# Side-chain changes in a minibinder against a flavodoxin family protein

The site on this Micrococcaceae flavodoxin family protein poses a problem of mixed chemistry. A helix and neighbouring strands present a largely nonpolar surface bordered by polar side chains and loop backbone, and a binder has to cover that surface without stranding polar groups away from water.

Target sequence: MRAHIVYDSAFGNTKTVAEAVAQALEALNATAVSVADFDPGSLAADDLLVVGSPINGWRPTPRITQLLGQLANGKLKGINAAAFDTRIRFFIHGDAAKKMTKLLKDGGAHVVSSPA

Starting binder, 94 residues: DDFDVEIDESMSVSTLVRIAERAISKEFDESKGDGSSPGSRLIKSAIKLLKMILKYLAKVAEKKKDSDSKKLVIKIIKSMLSVVKKLVASFKKS

Computed backbone of the complex, before any changes:
Amino acid sequence: MRAHIVYDSAFGNTKTVAEAVAQALEALNATAVSVADFDPGSLAADDLLVVGSPINGWRPTPRITQLLGQLANGKLKGINAAAFDTRIRFFIHGDAAKKMTKLLKDGGAHVVSSPA
Amino acid sequence: DDFDVEIDESMSVSTLVRIAERAISKEFDESKGDGSSPGSRLIKSAIKLLKMILKYLAKVAEKKKDSDSKKLVIKIIKSMLSVVKKLVASFKKS
């Protein structure tokens, strides 16, 4: 099992959490990678995909949403997955992690955690 | 080096997770001089995610019931505790 921590970040907060998570999962050869640089072909069976996004208008960022849309239709079969979001100011209710979790399930992933 | 948490392979995986979760929460609670800061929210998000991942890896280890998978859980617990302490230290300045 290898871990892939894929994030999008406007102000560095989501990147900071993603890098910390990758460091904590070093024994799984975890890497933190920007969504812009992530190659879905790097996923292997039984790997852990962790997706992180700031909340953007009650949703994940467009780049994260586009990636998860590309992974729809069973492309995440055999993949373990989790999602997290980072809350910034304003009236933010943690819907981004919930939406990412739904998209991961649509891709066939086994989701290991509830949305944050 | 800064962690005095005593864990080893003689402990059950569930015991290892329980000890780890307490130690992680204690590190955050001891650091909360300004609990409403943006840094505190980021640390909470990271801790919540790490605890969920740890519980999942522990379930996998319990099903395998082998020494290698338990050693992996122990190694990840130690890395998580180290990272949580570093995160807390880095955000106290904000």

Binder helix 2 runs from Leu42, beside target Asn13, to Tyr56 and Leu57, near target Asn80 and Met1. Binder helix 3 follows the target from Thr16 to Leu28. All structures and outcomes here are computed predictions, with nothing measured in a lab. Each variant is made from the best design so far, called the parent, and all changes are in the binder.

1. One would expect the L72K, K75R, S79T variant to bind about as tightly as the parent. Arg75 adds a salt bridge to target Glu26, and Thr79 hydrogen-bonds to the backbone of target Ala24. Lys72, however, gives up most of the leucine's packing against target Ala27 and Leu28, so gains and losses may cancel. The parent stays.

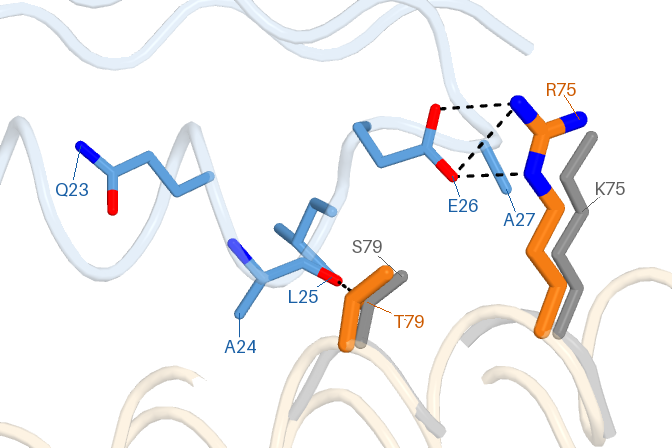
S79T and K75R near target Ala24, Glu26 and Ala27, with old side chains gray, new ones orange and target residues blue. Each close-up shows one of several predicted models, with close polar atoms joined by dashes; the text goes by what most predictions agree on, which may be fewer bonds.

2. On a quick pass, M52W, V83F, L87F seems to hurt predicted binding. Trp52 and Phe83 reach only the target residues their predecessors did, while Phe87 loses target Ala20. Binder Ser45 also loses its hydrogen bond to the backbone of target Asp85. The added bulk apparently buys little, and the changes are dropped.

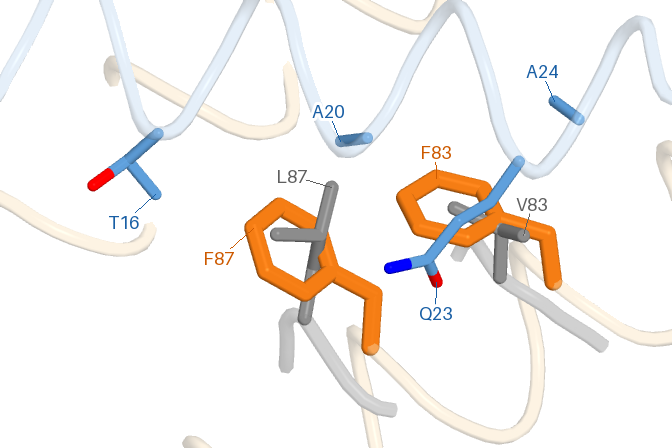
V83F and L87F with target Thr16, Ala20, Gln23 and Ala24.

3. The L42Y, V83W, K86Y variant is modelled to bind less tightly than the parent. Tyr42 and Trp83 gain hydrogen bonds to target Asn13 and Gln23, respectively, but Tyr86 finds no steady partner. Contacts with target Asp85, Thr86 and His110 go, suggesting that the large rings shift how the helices sit. Nothing is kept.

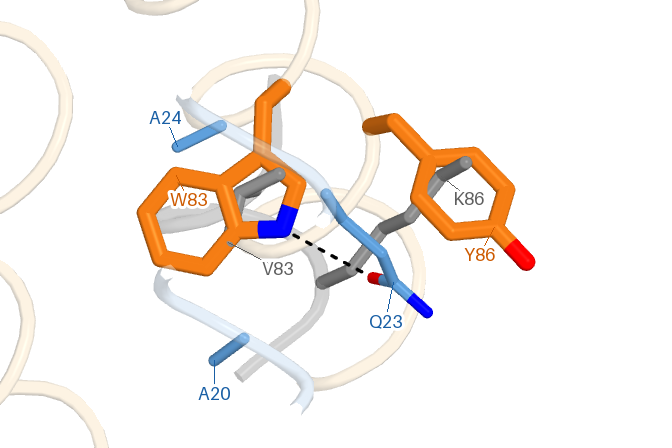
V83W and K86Y with target Ala20, Gln23 and Ala24.

4. The L42Y, L50A, K86P variant shows poorer predicted binding. Tyr42 again bonds to target Asn13, but Ala50 lacks the leucine's reach onto target Val21 and only grazes Ala24. Lost nonpolar packing could explain the result, as could strain from a proline in binder helix 3. The parent stands.

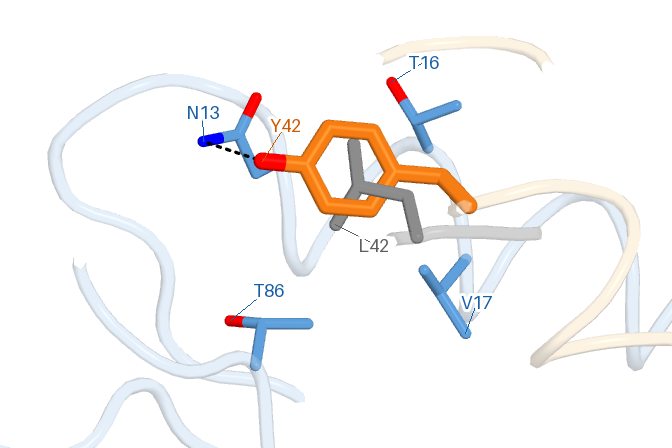
L42Y with target Asn13, Thr16, Val17 and Thr86.

5. For M52E, Y56F, V83A, the computed outcome is a binder likely tighter than the parent. Glu52 keeps the methionine's contact with target Ser113 and adds hydrogen bonds to the side chain and backbone of Ser114, whose backbone also engages binder Lys48. Phe56 loses the hydroxyl's bond to target Asn80 but retains the ring's packing and adds target Met1. Ala83 still meets target Gln23 and Ala24. The new polar network is a plausible contributor, though no change is isolated. All three carry forward.

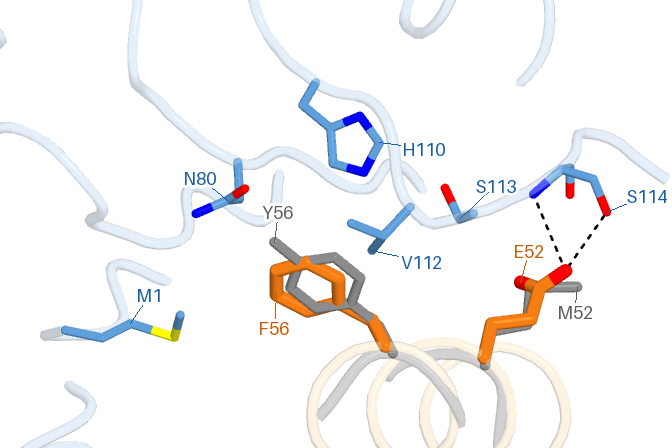
Y56F and M52E with target Met1, Asn80, His110, Val112, Ser113 and Ser114.

6. One would expect the A46L, L50K, L87R variant to bind far more weakly than the parent. No reliable bound arrangement emerges, so the new contacts are unknown. In the parent, Leu50 and Leu87 cover target Val21, Ala24 and Ala20, where burying charges is probably costly. Leu46 may also crowd target Val17. The variant is discarded.

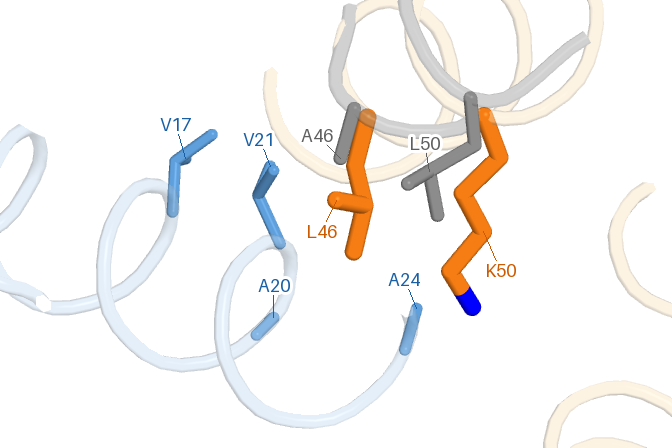
A46L and L50K with target Val17, Ala20, Val21 and Ala24.

7. A first look at F56T, S79V, K86T points to a large loss of predicted binding. The binder cannot be placed with confidence. Threonine is probably too small to replace a ring spanning target Met1, Asn80, His110 and Val112, and Val79 has no hydroxyl to offer the backbone of target Ala24. The original Lys86 only brushes target Gln23. The parent is retained.

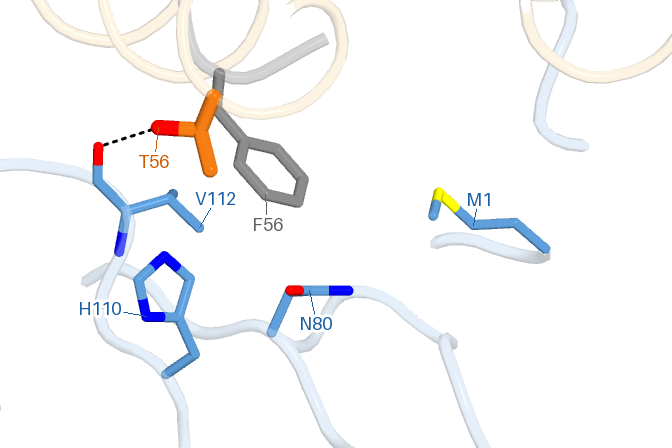
F56T with target Met1, Asn80, His110 and Val112.

8. The L42I, L72M, S82P variant is predicted to bind more tightly than the parent. The changed residues' contacts do not explain this: Ile42 keeps only target Asn13, Met72 keeps only target Leu28, and Pro82, like the serine, skims target Gln23. Elsewhere, binder Glu52 gains a hydrogen bond to target Ser113, while binder Leu87 and Phe91 pick up target Val17 and Asn13, respectively, perhaps through a small repositioning. This becomes the parent.

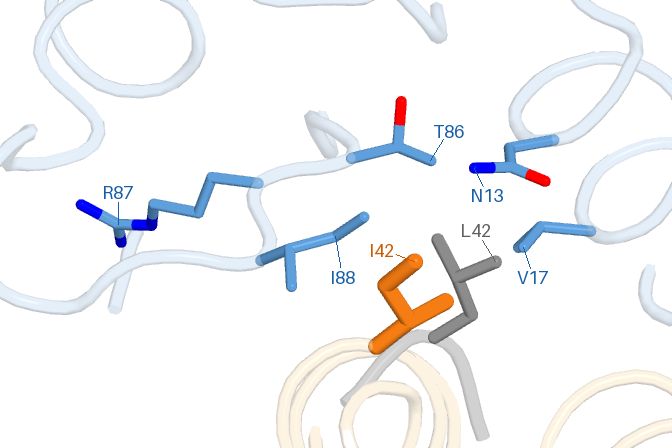
L42I with target Asn13, Val17 and Thr86.

9. The I7L, V60E, S79N variant shows essentially unchanged binding in the prediction. Binder positions 7, in a loop, and 60, in helix 2, make no lasting target contact before or after. Asn79 exchanges the serine's hydrogen bond to target Ala24 for one to Glu26, apparently an even trade. The changes are not adopted.

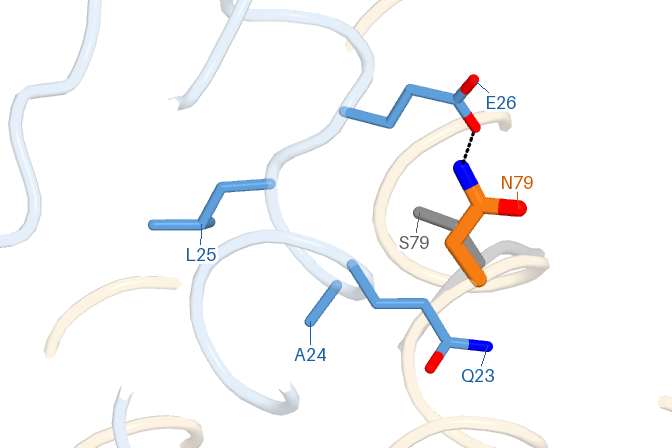
S79N with target Gln23, Ala24, Leu25 and Glu26.

10. On a quick pass, L50P, F56Q, F91Y seems to hurt modelled binding severely. Gln56 retains just a glancing contact with target Val112, and Tyr91 holds target Thr16 but loses Asn13 and Val17. Pro50 still meets target Val21 and Ala24, yet may distort helix 2, consistent with binder Lys48 losing its bonds to target Ser114. The parent stays.

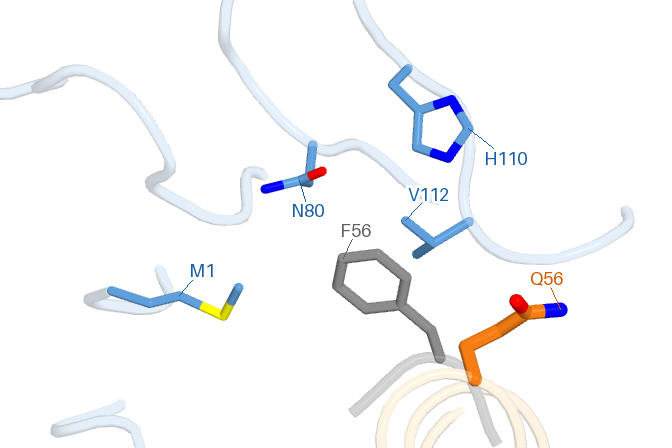
F56Q with target Met1, Asn80, His110 and Val112.

11. The K48L, L50V, I76F variant is computed to bind less tightly than the parent. Leu48 cannot reproduce the lysine's hydrogen bonds to target Ser114, and the binder's shorter Val50 falls away from target Val21 and Ala24. Phe76 gains target Ala24 but leaves Ala27 and Leu28. Both polar and nonpolar losses may matter, and none of the changes is kept.

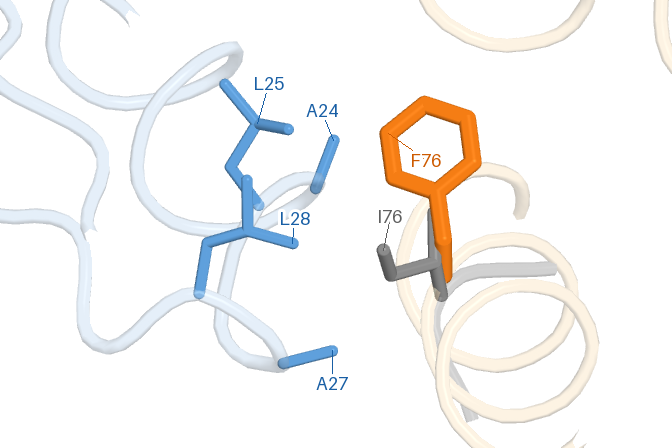
I76F with target Ala24, Leu25, Ala27 and Leu28.

12. For R41M, I53L, S79N, predicted affinity is likely on par with the parent. Met41 lies against target Arg87, Arg89 and Phe90, a region the arginine hardly reaches. Leu53 keeps target Leu48 and swaps Leu25 for Val50, while Asn79 again bonds to target Glu26. The extra contact brings no evident net gain, so the parent stands.

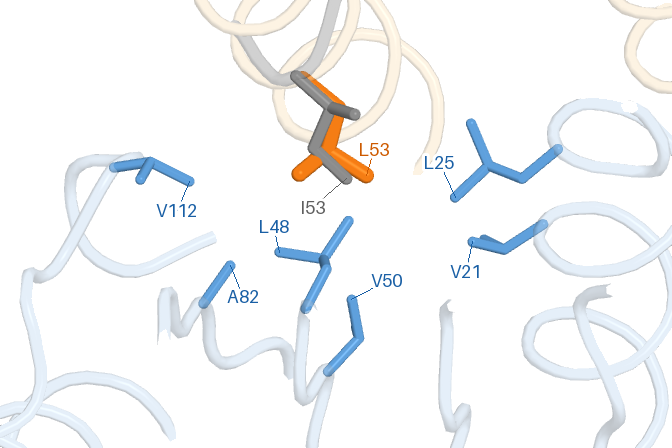
I53L with target Leu25, Leu48 and Val50.

13. One would expect the I42L, L49M, P82S variant to bind about as tightly as the parent. Met49 extends from target Phe84 to Val21, Val50, Ala82 and Ala83. The restored Leu42 and Ser82 add packing on target Thr86 and a hydrogen bond to target Gln23, respectively. Possibly offsetting this, binder Glu52 loses its bond to target Ser113, and binder Met72 leaves target Leu28. Nothing carries forward.

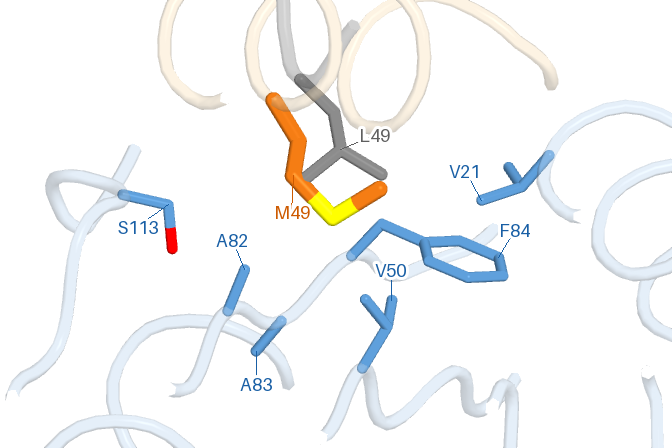
L49M with target Val21, Val50, Ala82, Ala83 and Phe84.

14. At first look, S79V, S90T, F91V seems neutral for predicted binding. Val79 replaces a hydrogen bond with packing across target Gln23 and Ala24, and Thr90 settles against target Thr16. Val91 loses the ring's contacts with target Asn13, Thr16 and Val17, which suggests that this ring is dispensable, at least in this combination. The parent is retained.

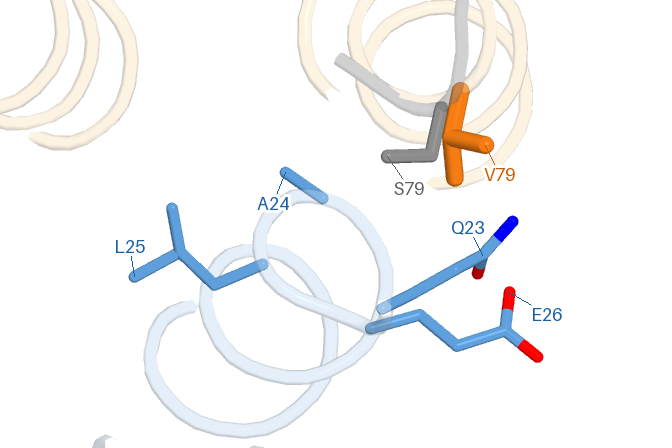
S79V with target Gln23, Ala24, Leu25 and Glu26.

15. The E52D, F56L, A83F variant is modelled to bind far less tightly than the parent. The shorter Asp52 still bonds to target Ser113 but misses the Ser114 backbone, and Leu56 loses target Met1 and His110. Phe83 gains no partners and may wedge helix 3 outward, since binder Ser79 and Met80 stop packing against target Ala24. The variant is dropped.

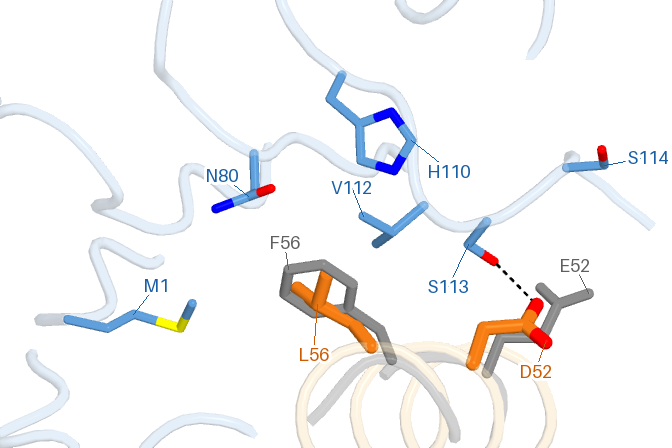
F56L and E52D with target Met1, His110, Ser113 and Ser114.

16. The K48L, F56L, I76M variant shows poorer computed binding. Binder Leu48 again forfeits target Ser114, and binder Glu52 again loses hydrogen bonds to the same loop, hinting that the lysine helps position it. Leu56 misses target His110, while Met76 keeps target Leu25 but loses Ala27 and Leu28. The parent stays.

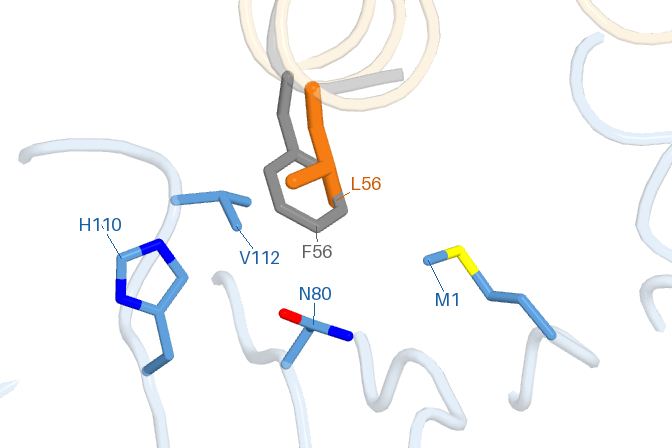
F56L with target Met1, Asn80, His110 and Val112.

The best design overall is variant 8, which carries L42I, M52E, Y56F, L72M, S82P and V83A. It is predicted to bind better than the starting binder, with a confidently modelled interface.

Final sequence: DDFDVEIDESMSVSTLVRIAERAISKEFDESKGDGSSPGSRIIKSAIKLLKEILKFLAKVAEKKKDSDSKKMVIKIIKSMLPAVKKLVASFKKS

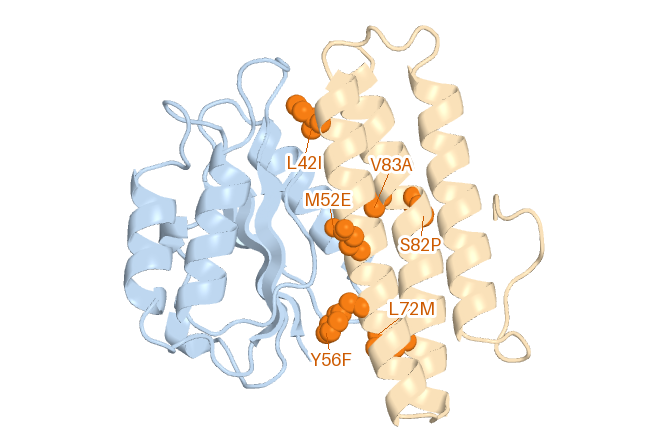
The whole final complex, with the target pale blue, the binder pale orange and side chains that differ from the start as orange spheres.

Because the changes come in groups, preferences at single positions are inferences. On binder helix 2, the predictions favor phenylalanine at 56 against target Met1, Asn80, His110 and Val112, and leucine at 50 against target Val21 and Ala24. Every variant replacing either residue fares worse. Binder Leu49, Ile53 and Leu57 complete this nonpolar face, while the long polar side chains of binder Lys48 and Glu52 hydrogen-bond to the target loop at Ser113 and Ser114.

On binder helix 3, the predictions favor isoleucine at 76, a small residue at 83 and leucine at 87, fitting closely along the target helix and the loop after it. Binder position 79 accepts several small or medium side chains, and conservative nonpolar swaps appear tolerated at 49 and 53. The binder changes to avoid are aromatic bulk at 42, 76, 83 or 87, charge at 50 or 87, shorter side chains at 50 or 52, and loss of either the lysine at 48 or the ring at 56.